The binder covers a mostly helical surface of a SAM-dependent methyltransferase from Betaproteobacteria, where residues near the start of the chain lie beside a helix near its end.

Target sequence: MPDYYDAAQRHWDDANQLFSQDRLPNADQLFGLSAECALKAIMLPLGMLMTNGKPMDRRHGHVNVLWDEFITFANGKGQARYAAALGTTNPFINWNVKDRYENTTVVDAQVVTDHRNAAELAYGCLAQAIVDGVV

Starting 63-residue minibinder: SNNFDEKILKLLKKFFKKVKKGKKSKDMISILKFLLKRVKGSSSSGSISPKMMIIIKYILSKA

Co-folded model of the target and the binder:
Amino acid sequence: MPDYYDAAQRHWDDANQLFSQDRLPNADQLFGLSAECALKAIMLPLGMLMTNGKPMDRRHGHVNVLWDEFITFANGKGQARYAAALGTTNPFINWNVKDRYENTTVVDAQVVTDHRNAAELAYGCLAQAIVDGVV
Amino acid sequence: SNNFDEKILKLLKKFFKKVKKGKKSKDMISILKFLLKRVKGSSSSGSISPKMMIIIKYILSKA
């Protein structure tokens, strides 16, 4: 079974280390994965269905789609405060796991910074959910 | 769910609330850094759960 709590904090740490070294393409990928794991760490105890160690719903996959699906999911579970914390615009709409194959020069530093800020939001949301005892 | 884990989590919740209000202290930061150092340096100190680690790292990121 996946450990989304450990993965969220590990990817966050590694992304920030890479970011501090100006290693932006890999930092950006790990910011997306950190946010993804943080959201899944909230959703799993709230009843997200799993099969073979993966979310059953394909929309509960990668963060570029999952961000909006989390908002719908959390609202549907009576946990609107966590949905509201993420805002109304999907900051990962321009993030894709396939970008890991792209040339280094395609990566925009401002886009990575925006993704870092979004990953921090998701991380803080998870921290708040833990403090609240929801997860 | 042992008494030690409960005490640490209660302390972390207190620190989390202070950080959300923009408050920080040297004692808070020192305690958190000490906890992180023990986990990193010892395989037998698996007493710090991933949930606790998330709170600790969040607080330190805001300090």

Every structure here is computed, and each binding outcome is inferred from those models rather than measured.

The target presents a nonpolar patch of Y5, Y123, G124, L126, A127, I130 and V131, bordered by polar Q9, D13, E120 and Q128. The binder meets it with helix 3 and part of helix 1. Each mutant is built on the current lead, initially the starting design, and compared with it. All replacements are in the binder.

The first mutant is K20L/I54Y/K62Y. K20 in helix 1 grazes target Q128. In helix 3, I54 packs against target Y5, Y123, L126, A127 and I130, and K62 forms a salt bridge with target E120. Predicted binding is essentially unchanged, and the starting design stays. Y54 keeps the isoleucine's partners and adds hydrogen bonds to target Q9 and the Y123 backbone. L20 still only grazes, Y62 has no lasting contact, and binder K57 loses its hydrogen bond to Q9. Gains and losses may cancel.

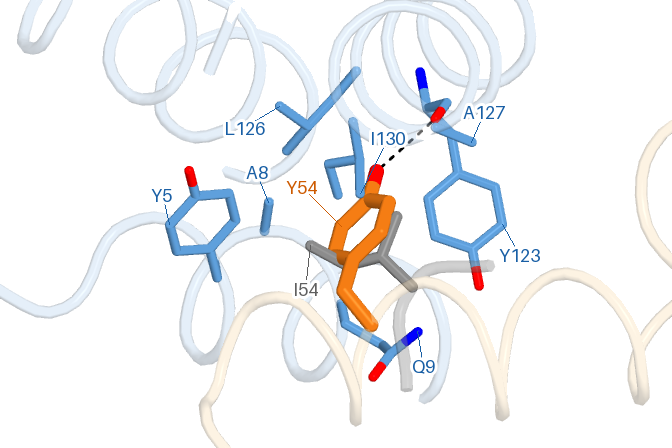
I54Y near target Y5, Q9, Y123 and I130, with the old side chain gray, the new one orange and target residues blue. Only one of the repeated predictions is pictured each time, with dashes for its possible hydrogen bonds; the text goes by what most predictions agree on, which may be fewer bonds.

S61T alters a helix 3 serine that just reaches target E120. The replacement is predicted to be harmless, with no gain to carry forward. Threonine brushes target W12 as well as E120, probably too lightly for its extra methyl to matter.

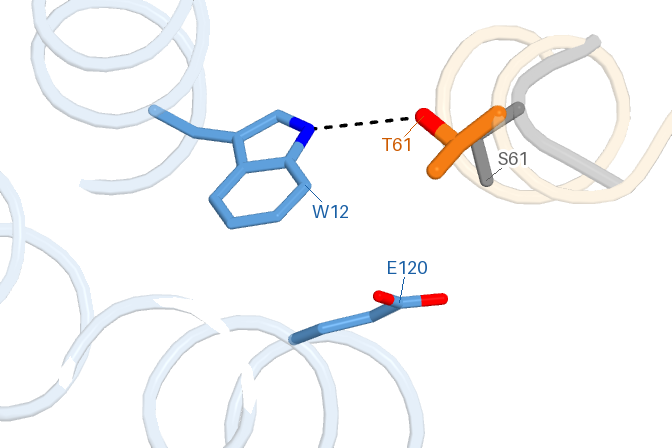
S61T beside target W12 and E120.

In F16N/I55M/K57S, the outgoing F16 in helix 1 rests on target A127, Q128 and V131. In helix 3, I55 lies against target I130 and V131, while K57 hydrogen-bonds to target Q9 and forms a salt bridge with D13. Predicted binding is greatly reduced, and the mutant cannot be placed reliably. Losing an aromatic ring and a charge pair together could explain this, but no single replacement can be blamed.

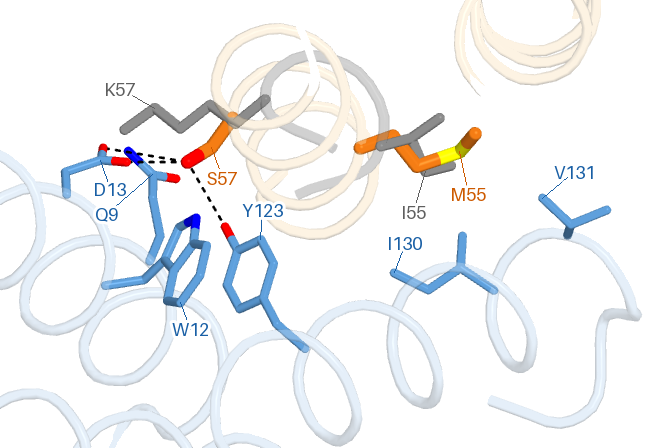
K57S and I55M with target Q9, D13, I130 and V131.

Y58E replaces the helix 3 tyrosine lying across target Y123, G124 and A127. The modelled interface deteriorates sharply, leaving no trustworthy pose. Glycine and alanine offer a low, nonpolar surface suited to a flat ring. Glutamate probably covers it poorly and brings a charge that is costly to bury.

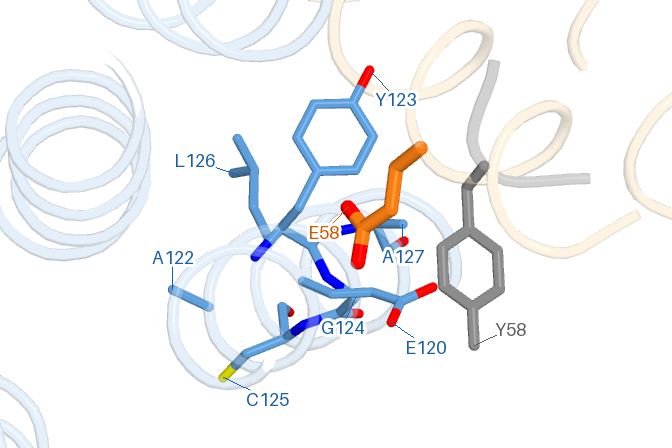
Y58E laid onto the earlier design's pose, near target Y123, G124 and A127.

K13I/K57S/Y58E combines two earlier replacements with one at binder K13, which touches target V131 from helix 1. K57 and Y58 meet target Q9/D13 and Y123/G124/A127, respectively. The set is predicted to be very harmful, and no dependable pose emerges. Y58E alone does as much, so little can be learned about the other two.

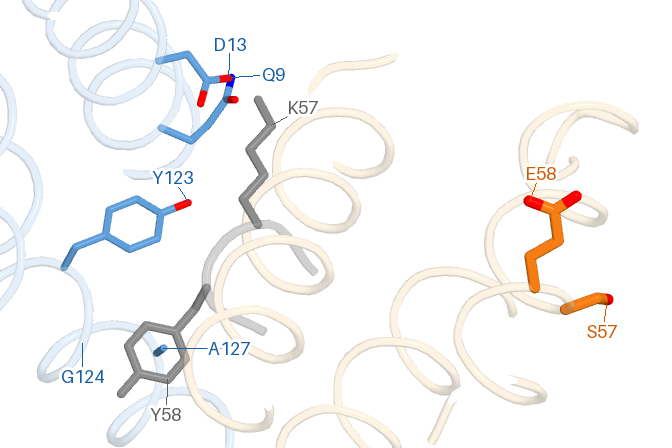
Y58E and K57S laid onto the earlier design's pose, with target Q9, D13, Y123, G124 and A127.

P50N exchanges a helix 3 proline that packs against target Y5. Predicted binding is improved, and this becomes the current lead. Asparagine retains Y5 and hydrogen-bonds to target Q9, while binder I54 now packs against Q9 too. The likely benefit is an amide that can pair with the polar rim, which proline's side chain cannot do.

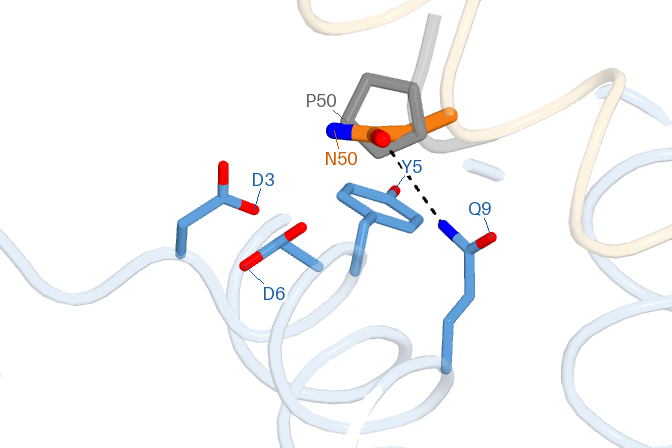
P50N beside target D3, Y5, D6 and Q9.

I54Q changes the isoleucine nestled among target Y5, Q9, Y123, L126, A127 and I130. The modelled interface deteriorates severely, with no reliable placement. An amide is probably ill suited to such nonpolar surroundings. The earlier tyrosine also has a polar tip, but brings a large ring to pack with.

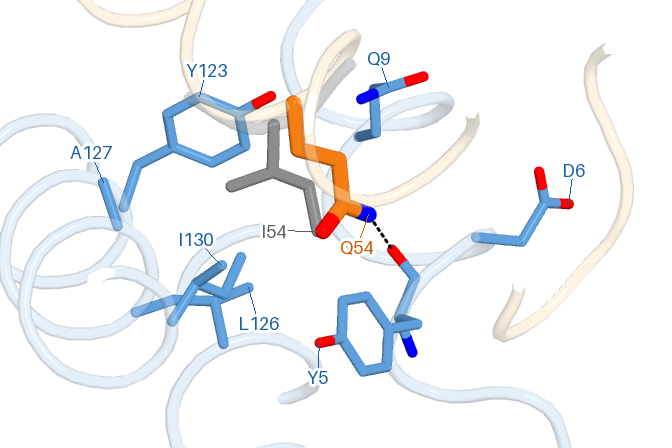
I54Q among target Y5, Q9, Y123, L126, A127 and I130.

Next comes K13R/F16Y/K62Y. Binder K13 and F16 share target V131, F16 also covers A127 and Q128, and K62 pairs with target E120. Predicted binding is reduced. R13 hydrogen-bonds to the V131 backbone and Y16 to Q128, but Y16 leaves A127, the E120 salt bridge disappears, and binder K57 packs less. The new hydrogen bonds apparently do not repay these losses. K62Y also occurs in the neutral first mutant, so it is not clearly responsible.

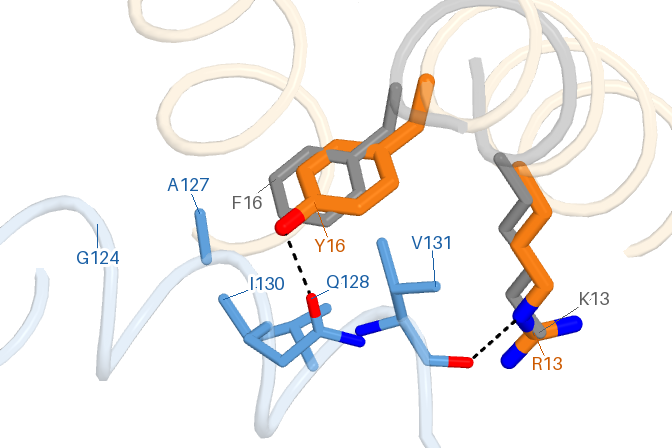
F16Y and K13R against target A127, Q128 and V131.

K13L/I54L/I55K acts on binder K13 and I55, both touching target V131, and on I54, which sits in the nonpolar patch and shares target I130 with I55. The combination is predicted to be strongly harmful and yields no credible pose. Lysine at 55 would put a charge against nonpolar side chains, and leucine may fit differently at 54, but the effects cannot be separated.

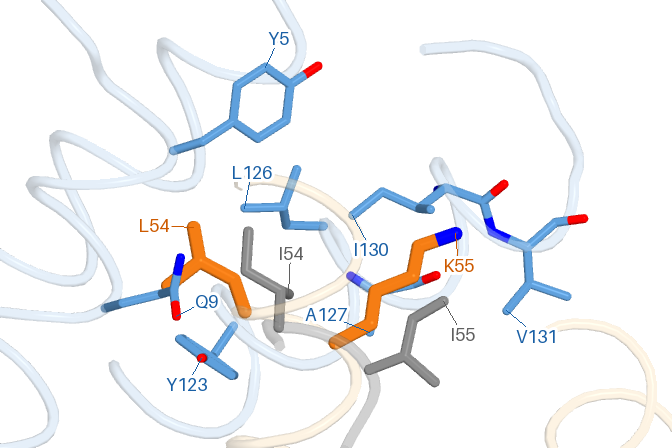
I54L and I55K laid onto the earlier design's pose, near target Y5, Y123, I130 and V131.

K57L/Y58R replaces the lysine meeting target Q9, D13 and Y123 and the tyrosine over Y123, G124 and A127. Predicted binding is much reduced, and the binder's position is uncertain. Leucine cannot form a salt bridge, and arginine, like glutamate before it, probably makes a poor cover for the flat patch.

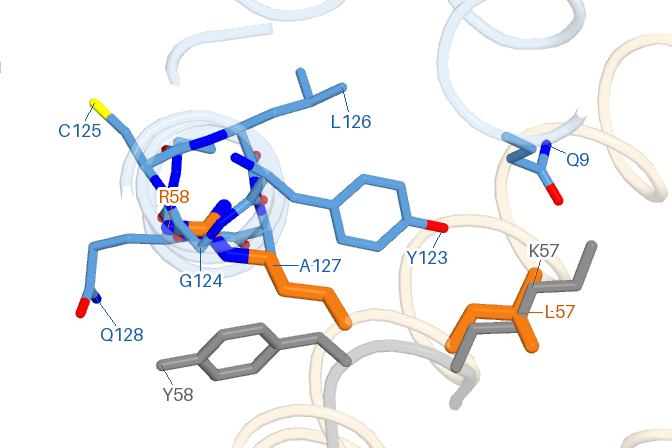
K57L and Y58R laid onto the earlier design's pose, with target Q9, Y123, G124 and A127.

In L9F/I55V, binder L9 in helix 1 has no persistent target contact, while I55 packs against target I130 and V131. The modelled interface improves, and both replacements join the current lead. F9 just reaches I130, and V55 adds target A127 to its partners, although binder K57 leaves Y123. A smaller nonpolar residue may seat helix 3 more snugly, or the ring may help, but neither is tested alone.

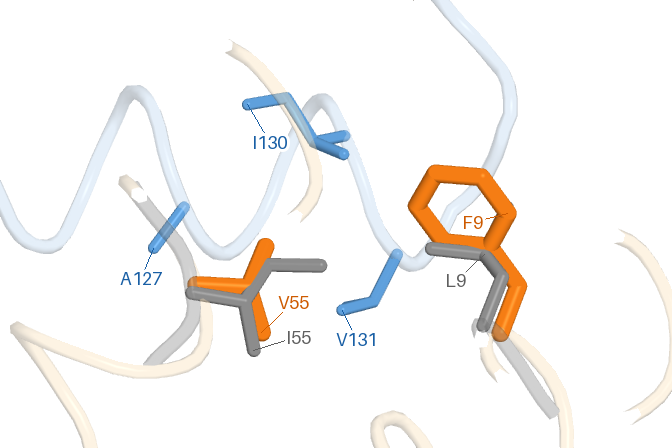
I55V and L9F near target A127, I130 and V131.

E6K/V39I/S47E touches all three helices. Binder E6 and V39 make no regular contact with the target, and S47 in helix 3 skims target Y5. Together the replacements are predicted to be helpful, and all are carried forward. E47 packs against Y5 and binder F9 settles onto target I130, though a hydrogen bond from binder K20 to target Q128 is lost. K6 and I39 remain clear of the target. The longer side chain at 47 may contribute, as may changes within the binder.

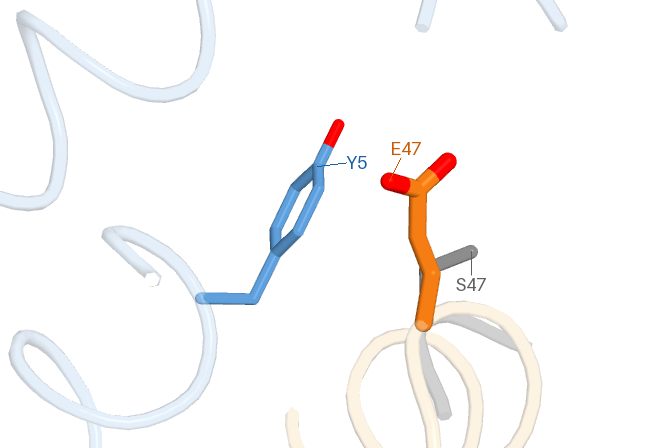
S47E beside target Y5.

M53Q/I54Q alters neighbors in helix 3: M53 lightly touches target Q9 and Y123, and I54 fills the nonpolar patch. Predicted binding is heavily reduced. Q53 makes no stable contact, and Q54 keeps target Y5, Q9 and I130 but loses Y123, L126 and A127. Binder N50 also loses its hydrogen bond to Q9. This agrees with I54Q alone and suggests that glutamine cannot sustain the central packing.

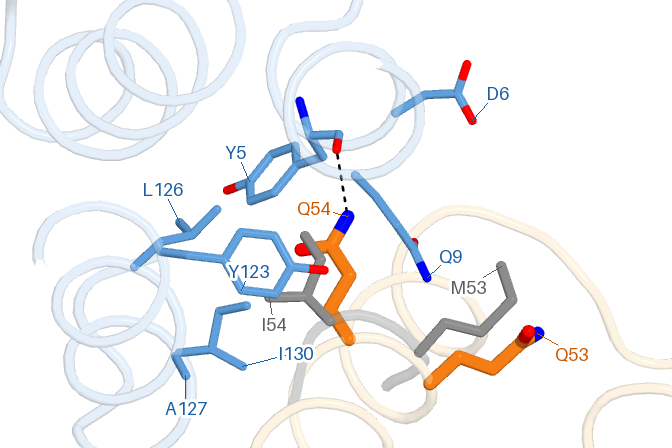
I54Q and M53Q with target Y5, Q9, Y123, L126 and A127.

I54R/Y58N replaces two residues that share target Y123 and A127. The modelled interface deteriorates drastically, and no convincing pose remains. Putting a charge at 54 and a small amide at 58 probably strips the patch of much of its nonpolar cover.

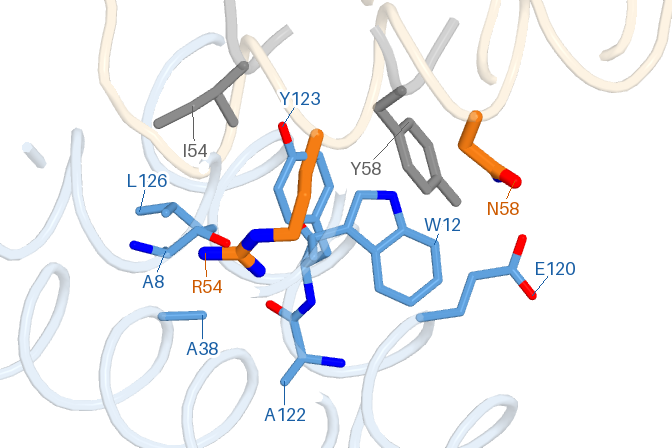
I54R and Y58N laid onto the earlier design's pose, near target W12, E120, Y123 and L126.

N3P/K24I/S43G changes one helix 1 residue and two loop residues, none in sustained contact with the target. Predicted binding is about the same, so the current lead stands. The new residues also stay off the target, which probably explains the indifference.

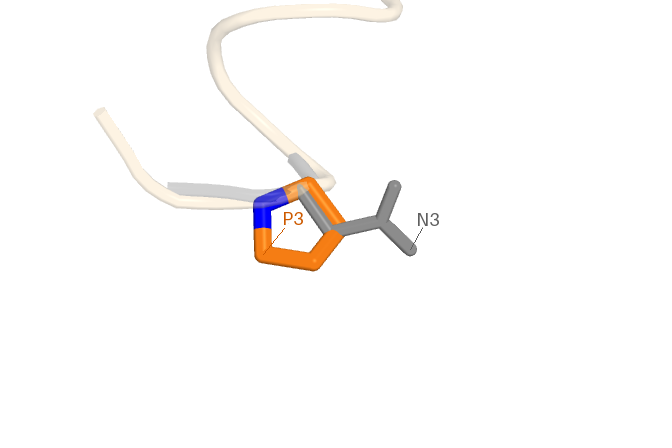
N3P, with no target residue close enough to be drawn.

G46S adds a side chain to a loop glycine that has no settled target contact. It is predicted to be harmless but brings no gain, and is not kept. Serine finds no partner on the target either.

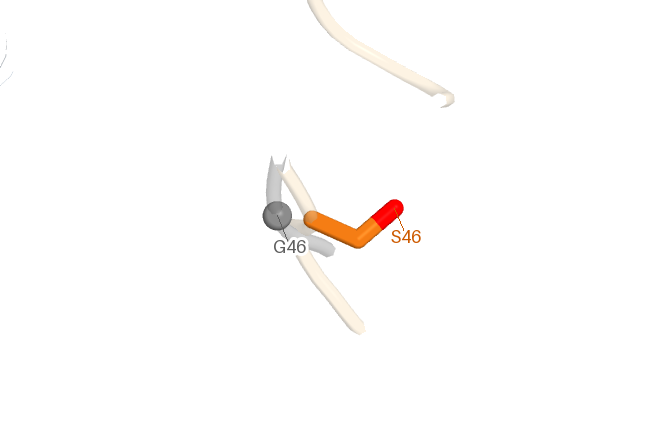
G46S, with no target residue near enough to show.

In F4M/N50Q, F4 in helix 1 lies off the interface, while N50 packs against target Y5 and D6 and hydrogen-bonds to Q9. Predicted binding is effectively unchanged, and the current lead is retained. Q50 keeps those contacts and adds hydrogen bonds, including one to D6. M4 stays off the target, and binder F9 loses its packing on I130. Either amide seems to suit position 50.

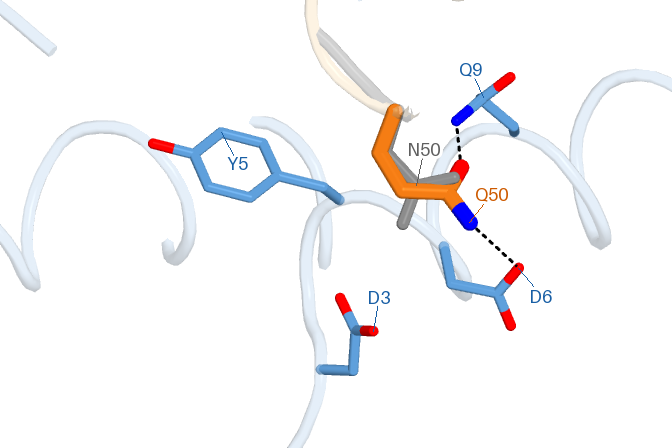
N50Q beside target D3, Y5, D6 and Q9.

The best design overall carries E6K/L9F/V39I/S47E/P50N/I55V. Its predicted binding is greatly improved over the start, and its interface is modelled with confidence.

Final sequence: SNNFDKKIFKLLKKFFKKVKKGKKSKDMISILKFLLKRIKGSSSSGEISNKMMIVIKYILSKA

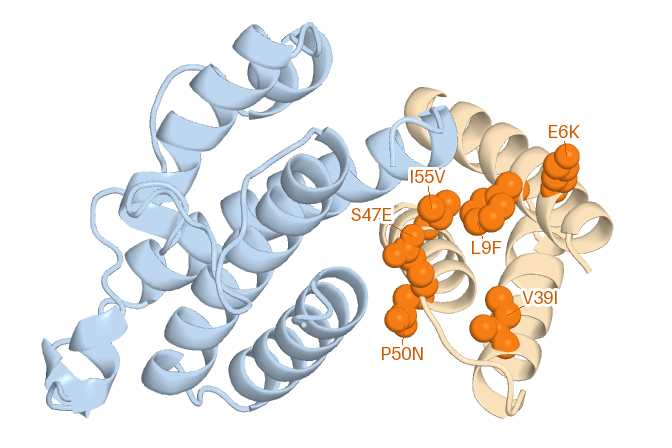
The final complex, with the target pale blue, the binder pale orange and side chains that differ from the start as orange spheres.

The predictions favor a nonpolar center on binder helix 3. Position 54 wants a side chain that packs among target Y5, Y123, L126, A127 and I130: isoleucine serves, and tyrosine is tolerated in one combination. Position 58 favors its aromatic ring over target Y123, G124 and A127. Valine at 55 and phenylalanines at 9 and 16 extend the cover across target I130 and V131, though their individual contributions are untested.

At the rim, the models favor an amide at binder 50 for target Q9. The best design also keeps K57 paired with target D13, K62 with target E120, and the long side chains of E47 and K51 against target Y5. The predictions argue against charges or polar amides at 54 and 58, caution against a charge at 55, and suggest that extra hydrogen bonds are not worth giving up packing or salt bridges for.